A binder for this site had to cover a mixed surface, where strands bearing histidine, arginine and lysine lay beside loops offering proline, small nonpolar residues and further charges. The target was a DUF4160 domain-containing protein from Burkholderiales, possibly a single domain of it.

Target sequence: MPTIVRLQRSRIDIYGRDHPPPHFHVRANDGSKAAIAIEDLRVLAGEISPPALTEVRCWAEAHRPLLMRIWKERNS

Starting minibinder, 72 residues: SYSHLSLEEKYEMLKKETDAKRLLDISFDLTDHLNDRDKEEAYDIIDFMIFRDAAEGKKMIVELAESVIAKQ

Computed backbone of the complex, before any changes:
């Protein structure tokens, strides 16, 4: 399952095909989608509404070691 | 947002589109039409478009959409 967590406004996925830099994908409930870097949480591509982005950044900031571990496991 | 468009409509848009940002936007939206296996392939192609080559990734996502349509 690519989904790491379901948040109130979105879900966070990590896919495994070794495309650095380490990143995850967000699928917001409104259908918007983005790729976000794990290191600094910048949006690499796509767009996501500000409330959903805030929620994602808050969760990811608190779980950066987990995100990096999963990315490395799925992309090694 | 392309959420109201069919898979076939998104496929036709992708074939004509040359702008990298718009290619990515359509490709992201296209994933909503895909089963889990094809979605995994689509996200690999999307990552390739982001990090490597948008024009080559366009060819790959167009081929994927075409194969999915052919299976319907």
């Amino acid at each position: 399952m690519p989904t790491i967590v379901r948040l109130q406004r979105s879900r966070i996925d990590i896919y495994g095909r070794d495309h650095p830099p380490p990143h995850f994908h967000v699928r917001a409930n409104d259908g918007s989608k983005a790729a976000i870097a794990i290191e600094d949480l910048r949006v690499l591509a796509g767009e996501i509404s500000p409330p959903a982005l805030t929620e994602v950044r808050c969760w990811a900031e608190a779980h950066r070691p987990l995100l990096m571990r999963i990315w490395k496991e799925r992309n090694s | 947002s392309y959420s109201h468009l069919s898979l076939e409509e998104k496929y036709e848009m992708l074939k004509k589109e040359t702008d990298a940002k718009r290619l990515l936007d359509i490709s992201f939206d296209l994933t909503d039409h895909l089963n889990d296996r094809d979605k995994e392939e689509a996200y690999d192609i999307i990552d390739f478009m982001i990090f490597r080559d948008a024009a080559e990734g366009k060819k790959m996502i167009v081929e994927l959409a075409e194969s999915v349509i052919a299976k319907q």

Structures and outcomes were computed rather than measured, with each change in binding reflecting how a variant's modelled interface was rated.

At the start, binder helix 2 faced target K33 and the loop from A45 to E47, while helix 3 crossed target Y15, R17 and the histidines H19, H23 and H25. Each design below carried binder mutations made on the best design so far, called the template.

The first design, T18S with F28Y, was predicted to diminish binding greatly. Binder T18 sat in a loop without a steady partner, whereas F28, on helix 2, rested against target K33, A45 and G46. The variant could not be placed reliably, leaving each mutation's role unclear.

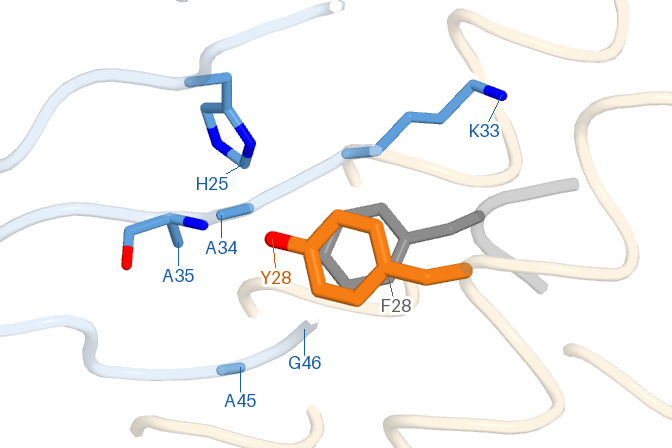
F28Y, with the old side chain in gray and the new in orange, near target H25, K33 and A45 in blue. Only one of the repeated predictions is pictured each time, with dashes for its possible hydrogen bonds; some don't hold up in repeat predictions, and the text doesn't count them.

M13L with R52E was predicted to boost binding and became the template. Position 13, on helix 1, made no steady target contact with either side chain. On helix 3, the new E52 just grazed target H19, where arginine had lacked a partner. An acid may better suit this arginine-bearing site, but the contacts explained little.

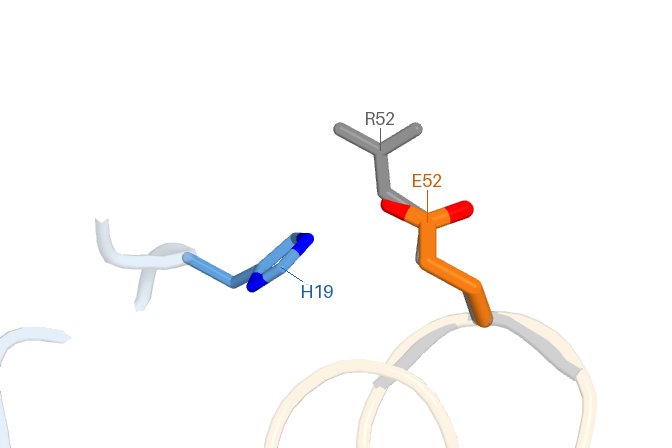
R52E beside target H19.

Combining D25S and D47A sharply diminished predicted binding. Binder D25, on helix 2, had only brushed target G46, but D47, on helix 3, had hydrogen-bonded to target H23 and H25. No dependable complex emerged, plausibly because an alanine side chain cannot make those bonds.

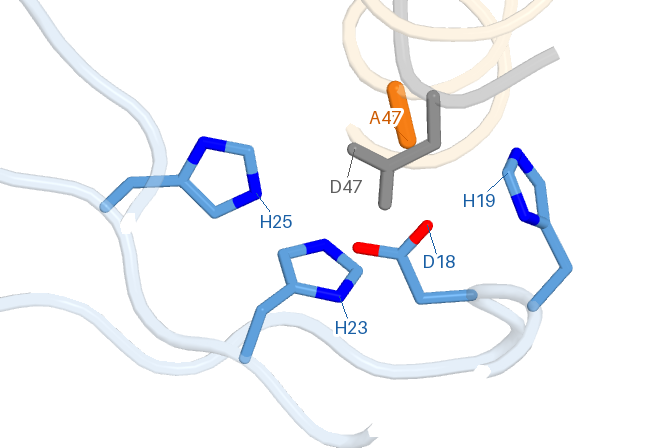
D47A with target H19, H23 and H25.

K21A with E40A was also predicted to diminish binding severely. Binder K21, on helix 2, had formed a salt bridge with target E47, and E40, on helix 3, had lain against target Y15. The alanines removed charge and reach from both helices, and the binder's placement became uncertain.

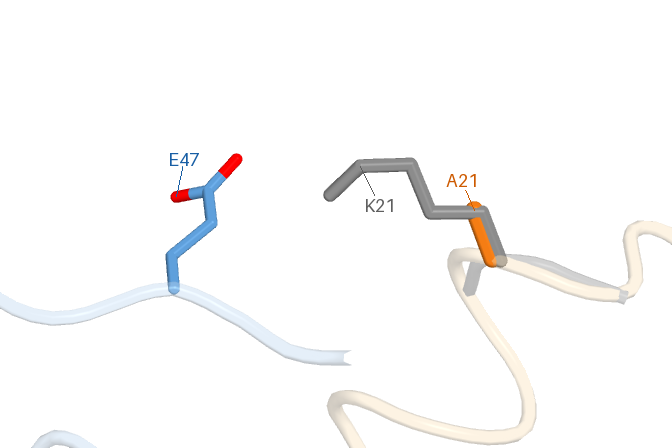
K21A near target E47, with the variant overlaid on the template's pose.

Pairing F28Y with F51V greatly diminished modelled binding and left no convincing arrangement. Binder F51, on helix 3, had nestled among target H19, P20, P21, H23 and L44. Valine probably could not span that surface, although its effect was not isolated.

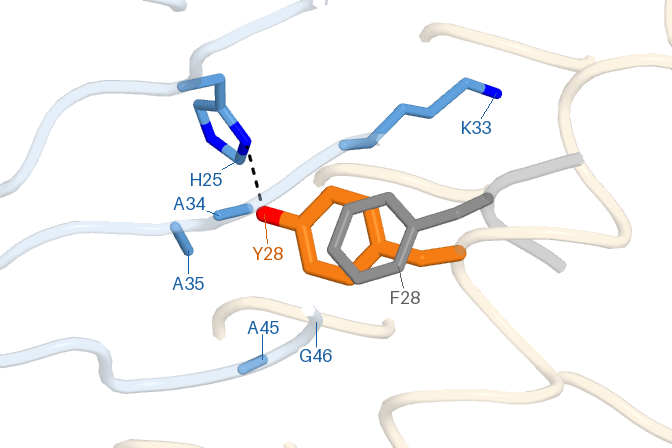
F28Y alongside target K33, A34, A45 and G46.

For D47E with E52R, predicted binding fell steeply, with no trustworthy complex. Glutamate kept the charge of binder D47 but added a methylene, which may have misaligned the hydrogen bonds to target H23 and H25. E52R also undid an earlier mutation next to target H19.

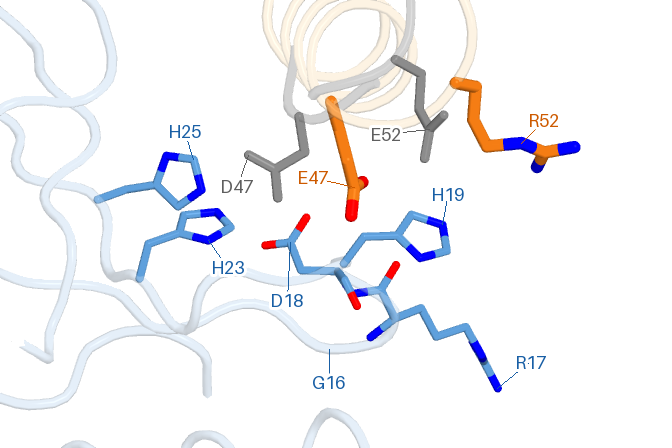
D47E and E52R with target R17, H19, H23 and H25.

L24I with Y43I was predicted to boost binding, and both were carried forward. Binder I24, on helix 2, skimmed target A45 as leucine had, and I43, on helix 3, kept tyrosine's contacts with target Y15 and H25. The gains lay elsewhere: binder F28 reached target H25, D29 formed a salt bridge with target K33, and T31 hydrogen-bonded to target R27. The smaller residue at 43 may have let helix 2 settle closer.

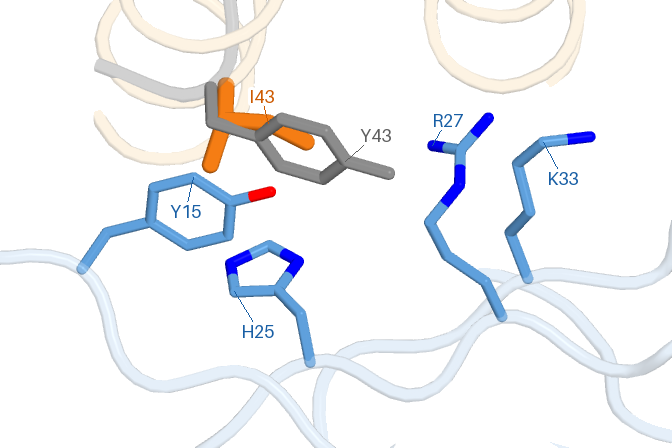
Y43I among target Y15, H25, R27 and K33.

Introducing E40D and I43Y diminished predicted binding. Binder E40 had met target Y15 and formed a salt bridge with R17, but the shorter aspartate scarcely reached either. Y43 still lay against target Y15 and H25, yet binder D29 lost its link to target K33, and T31 and D32 lost theirs to target R27. This fitted the idea that a bulky ring at 43 held helix 2 away.

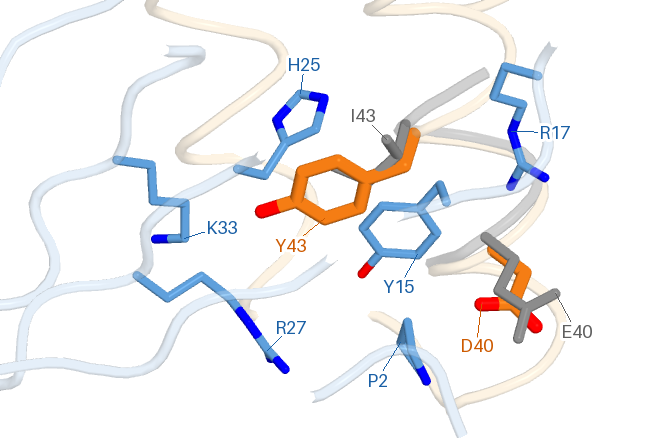
I43Y and E40D with target Y15, R17, H25 and R27.

K39T plus F51Y was predicted to diminish binding heavily. Threonine removed a positive charge on helix 3 close to target R11 and R27, which might have eased repulsion, yet no reliable complex resulted. Tyrosine's hydroxyl may have suited the target's proline and leucine patch poorly, or the packing of binder K39 against target R27 may have mattered.

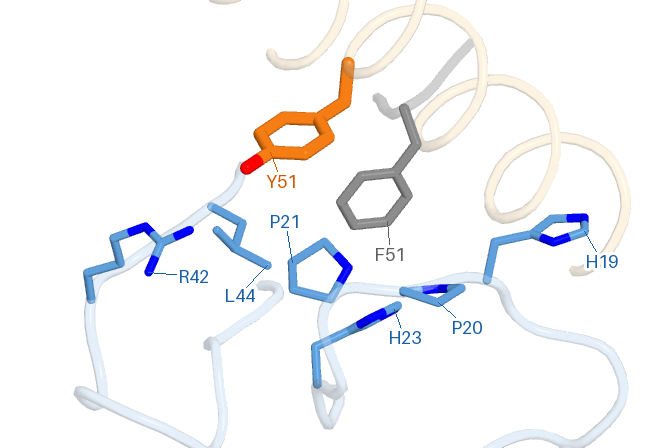
F51Y near target H19, P20, P21, H23 and L44.

With I43G and D44S, modelled binding dropped far below the template's, and the binder had no clear placement. Glycine removed the side chain covering target Y15 and H25, while serine replaced an acid lying against target R17. Glycine also tends to destabilize helices, which could have added to the cost.

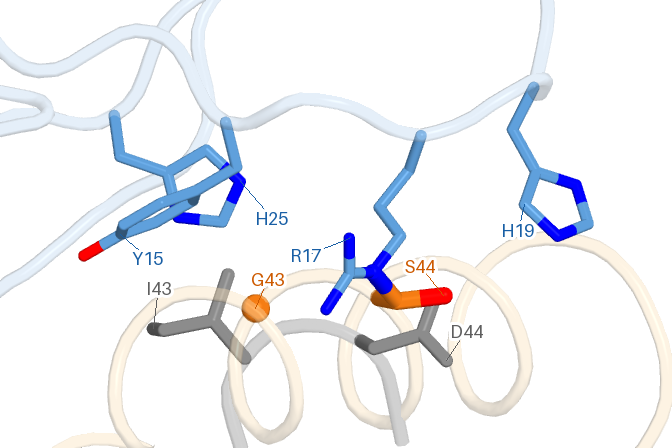
I43G and D44S with target Y15, R17, H19 and H25.

D47P alone was predicted to diminish binding drastically. Proline removed the carboxylate that had bridged target H23 and H25, and no credible complex remained. Because proline also breaks a helix's backbone hydrogen bonding, both lost contacts and distortion were plausible causes.

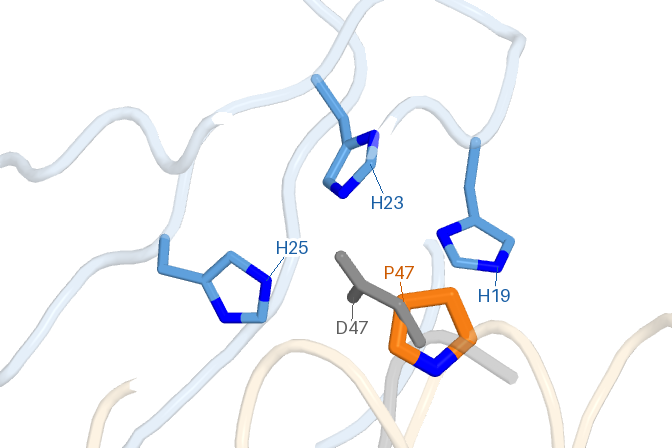
D47P near target H19, H23 and H25, with the variant overlaid on the template's pose.

F28Y by itself left predicted binding essentially unchanged and was not kept. The ring stayed against target K33, A34 and G46, gave up A45, and gained hydrogen bonds to target H25 and the backbone of A35. Meanwhile, binder D47 and F51 lost their packing with target H19 and P20, respectively. Gains and losses may have cancelled, suggesting that the earlier F28Y designs suffered from their partner mutations or their different templates.

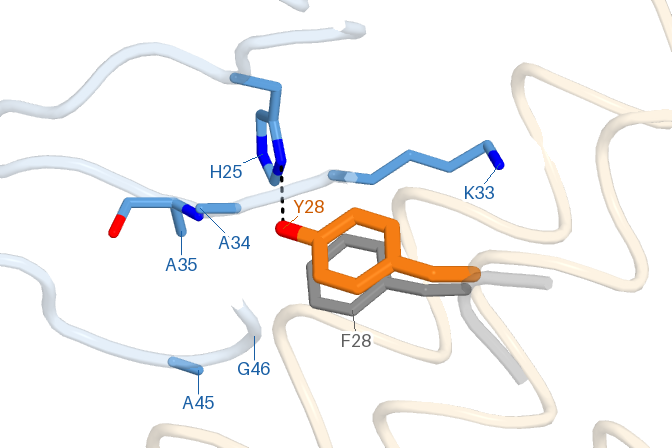
F28Y with target H25, K33, A34, A35 and G46.

Together, T31E and D44W strongly diminished computed binding. Binder E31 turned a hydrogen bond with target R27 into a salt bridge, and W44 traded packing against target R17 for a hydrogen bond to its backbone. However, binder D29 and D32 lost salt bridges to target K33 and R27, respectively, and K39 no longer rested on R27. The added acid may have competed with its helix 2 neighbors.

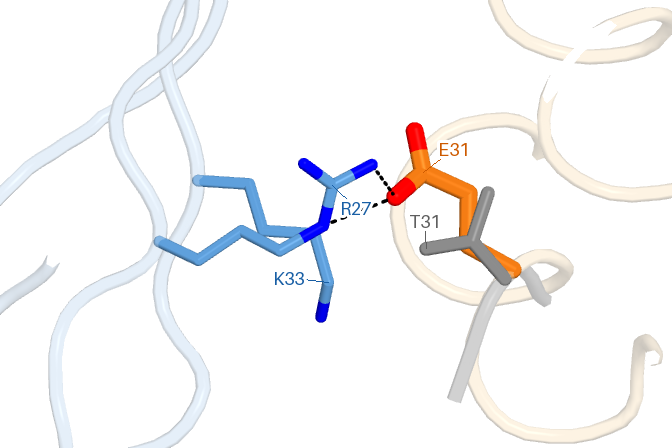
T31E beside target R27 and K33.

The single mutation I43Q was predicted to diminish binding greatly, leaving the binder's position unresolved. Isoleucine and tyrosine had both offered nonpolar surface to the rings of target Y15 and H25. Glutamine's polar amide was probably a poor substitute.

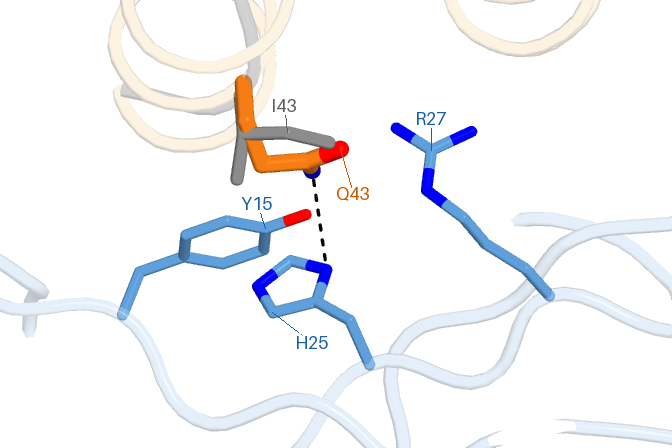
I43Q near target Y15, H25 and R27.

T31I with F51G brought a large fall in predicted binding and no reliable complex. Isoleucine lacked the hydroxyl with which binder T31 could bond to target R27, and glycine removed the ring lying against target P20, P21 and L44. Either loss could have contributed.

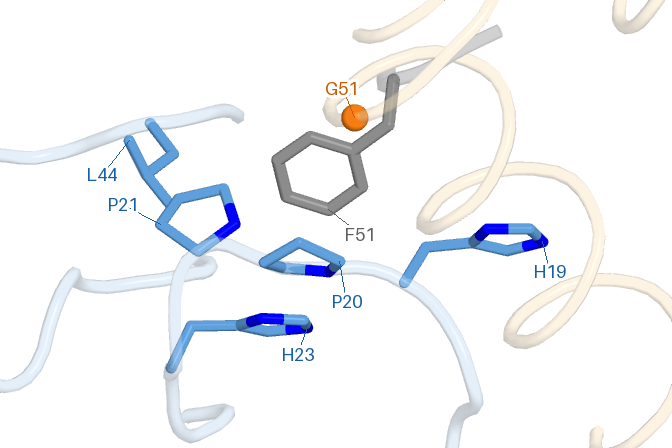
F51G with target H19, P20, P21, H23 and L44.

D25N was predicted to boost binding and was adopted. Binder D25 had sat near the negatively charged target E47, whereas the neutral, similarly sized asparagine lightly touched target G46 and E47. Relief of repulsion was the likely benefit, and it apparently outweighed the loss of the salt bridge between binder K21 and target E47.

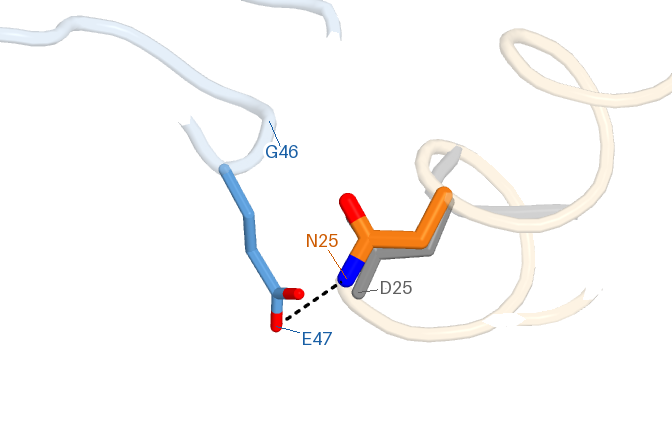
D25N beside target G46 and E47.

The best design overall carried M13L, L24I, D25N, Y43I and R52E, and was predicted to bind far better than the start.

Final sequence: SYSHLSLEEKYELLKKETDAKRLINISFDLTDHLNDRDKEEAIDIIDFMIFEDAAEGKKMIVELAESVIAKQ

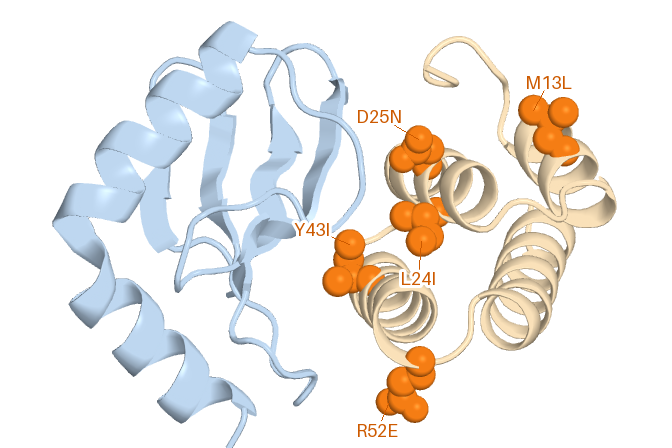
The final complex, with the target in pale blue, the binder in pale orange and side chains that differ from the start as orange spheres.

On binder helix 3, the predictions favored aspartate at 47 to hydrogen-bond with target H23 and H25, phenylalanine at 51 against the proline and leucine patch, and compact, nonpolar isoleucine at 43 against target Y15 and H25. Binder E40 and D44 completed this face beside target Y15 and R17. On helix 2, they favored an aromatic ring at 28, acids at 29 and 32 with threonine at 31 to engage target K33 and R27, and a neutral amide at 25.

The predictions argued against an acid at 25 facing target E47, glutamine at 43 and proline at 47. Every design that replaced binder E40, D44, D47 or F51 had weaker predicted binding, although among these only D47 was ever mutated alone.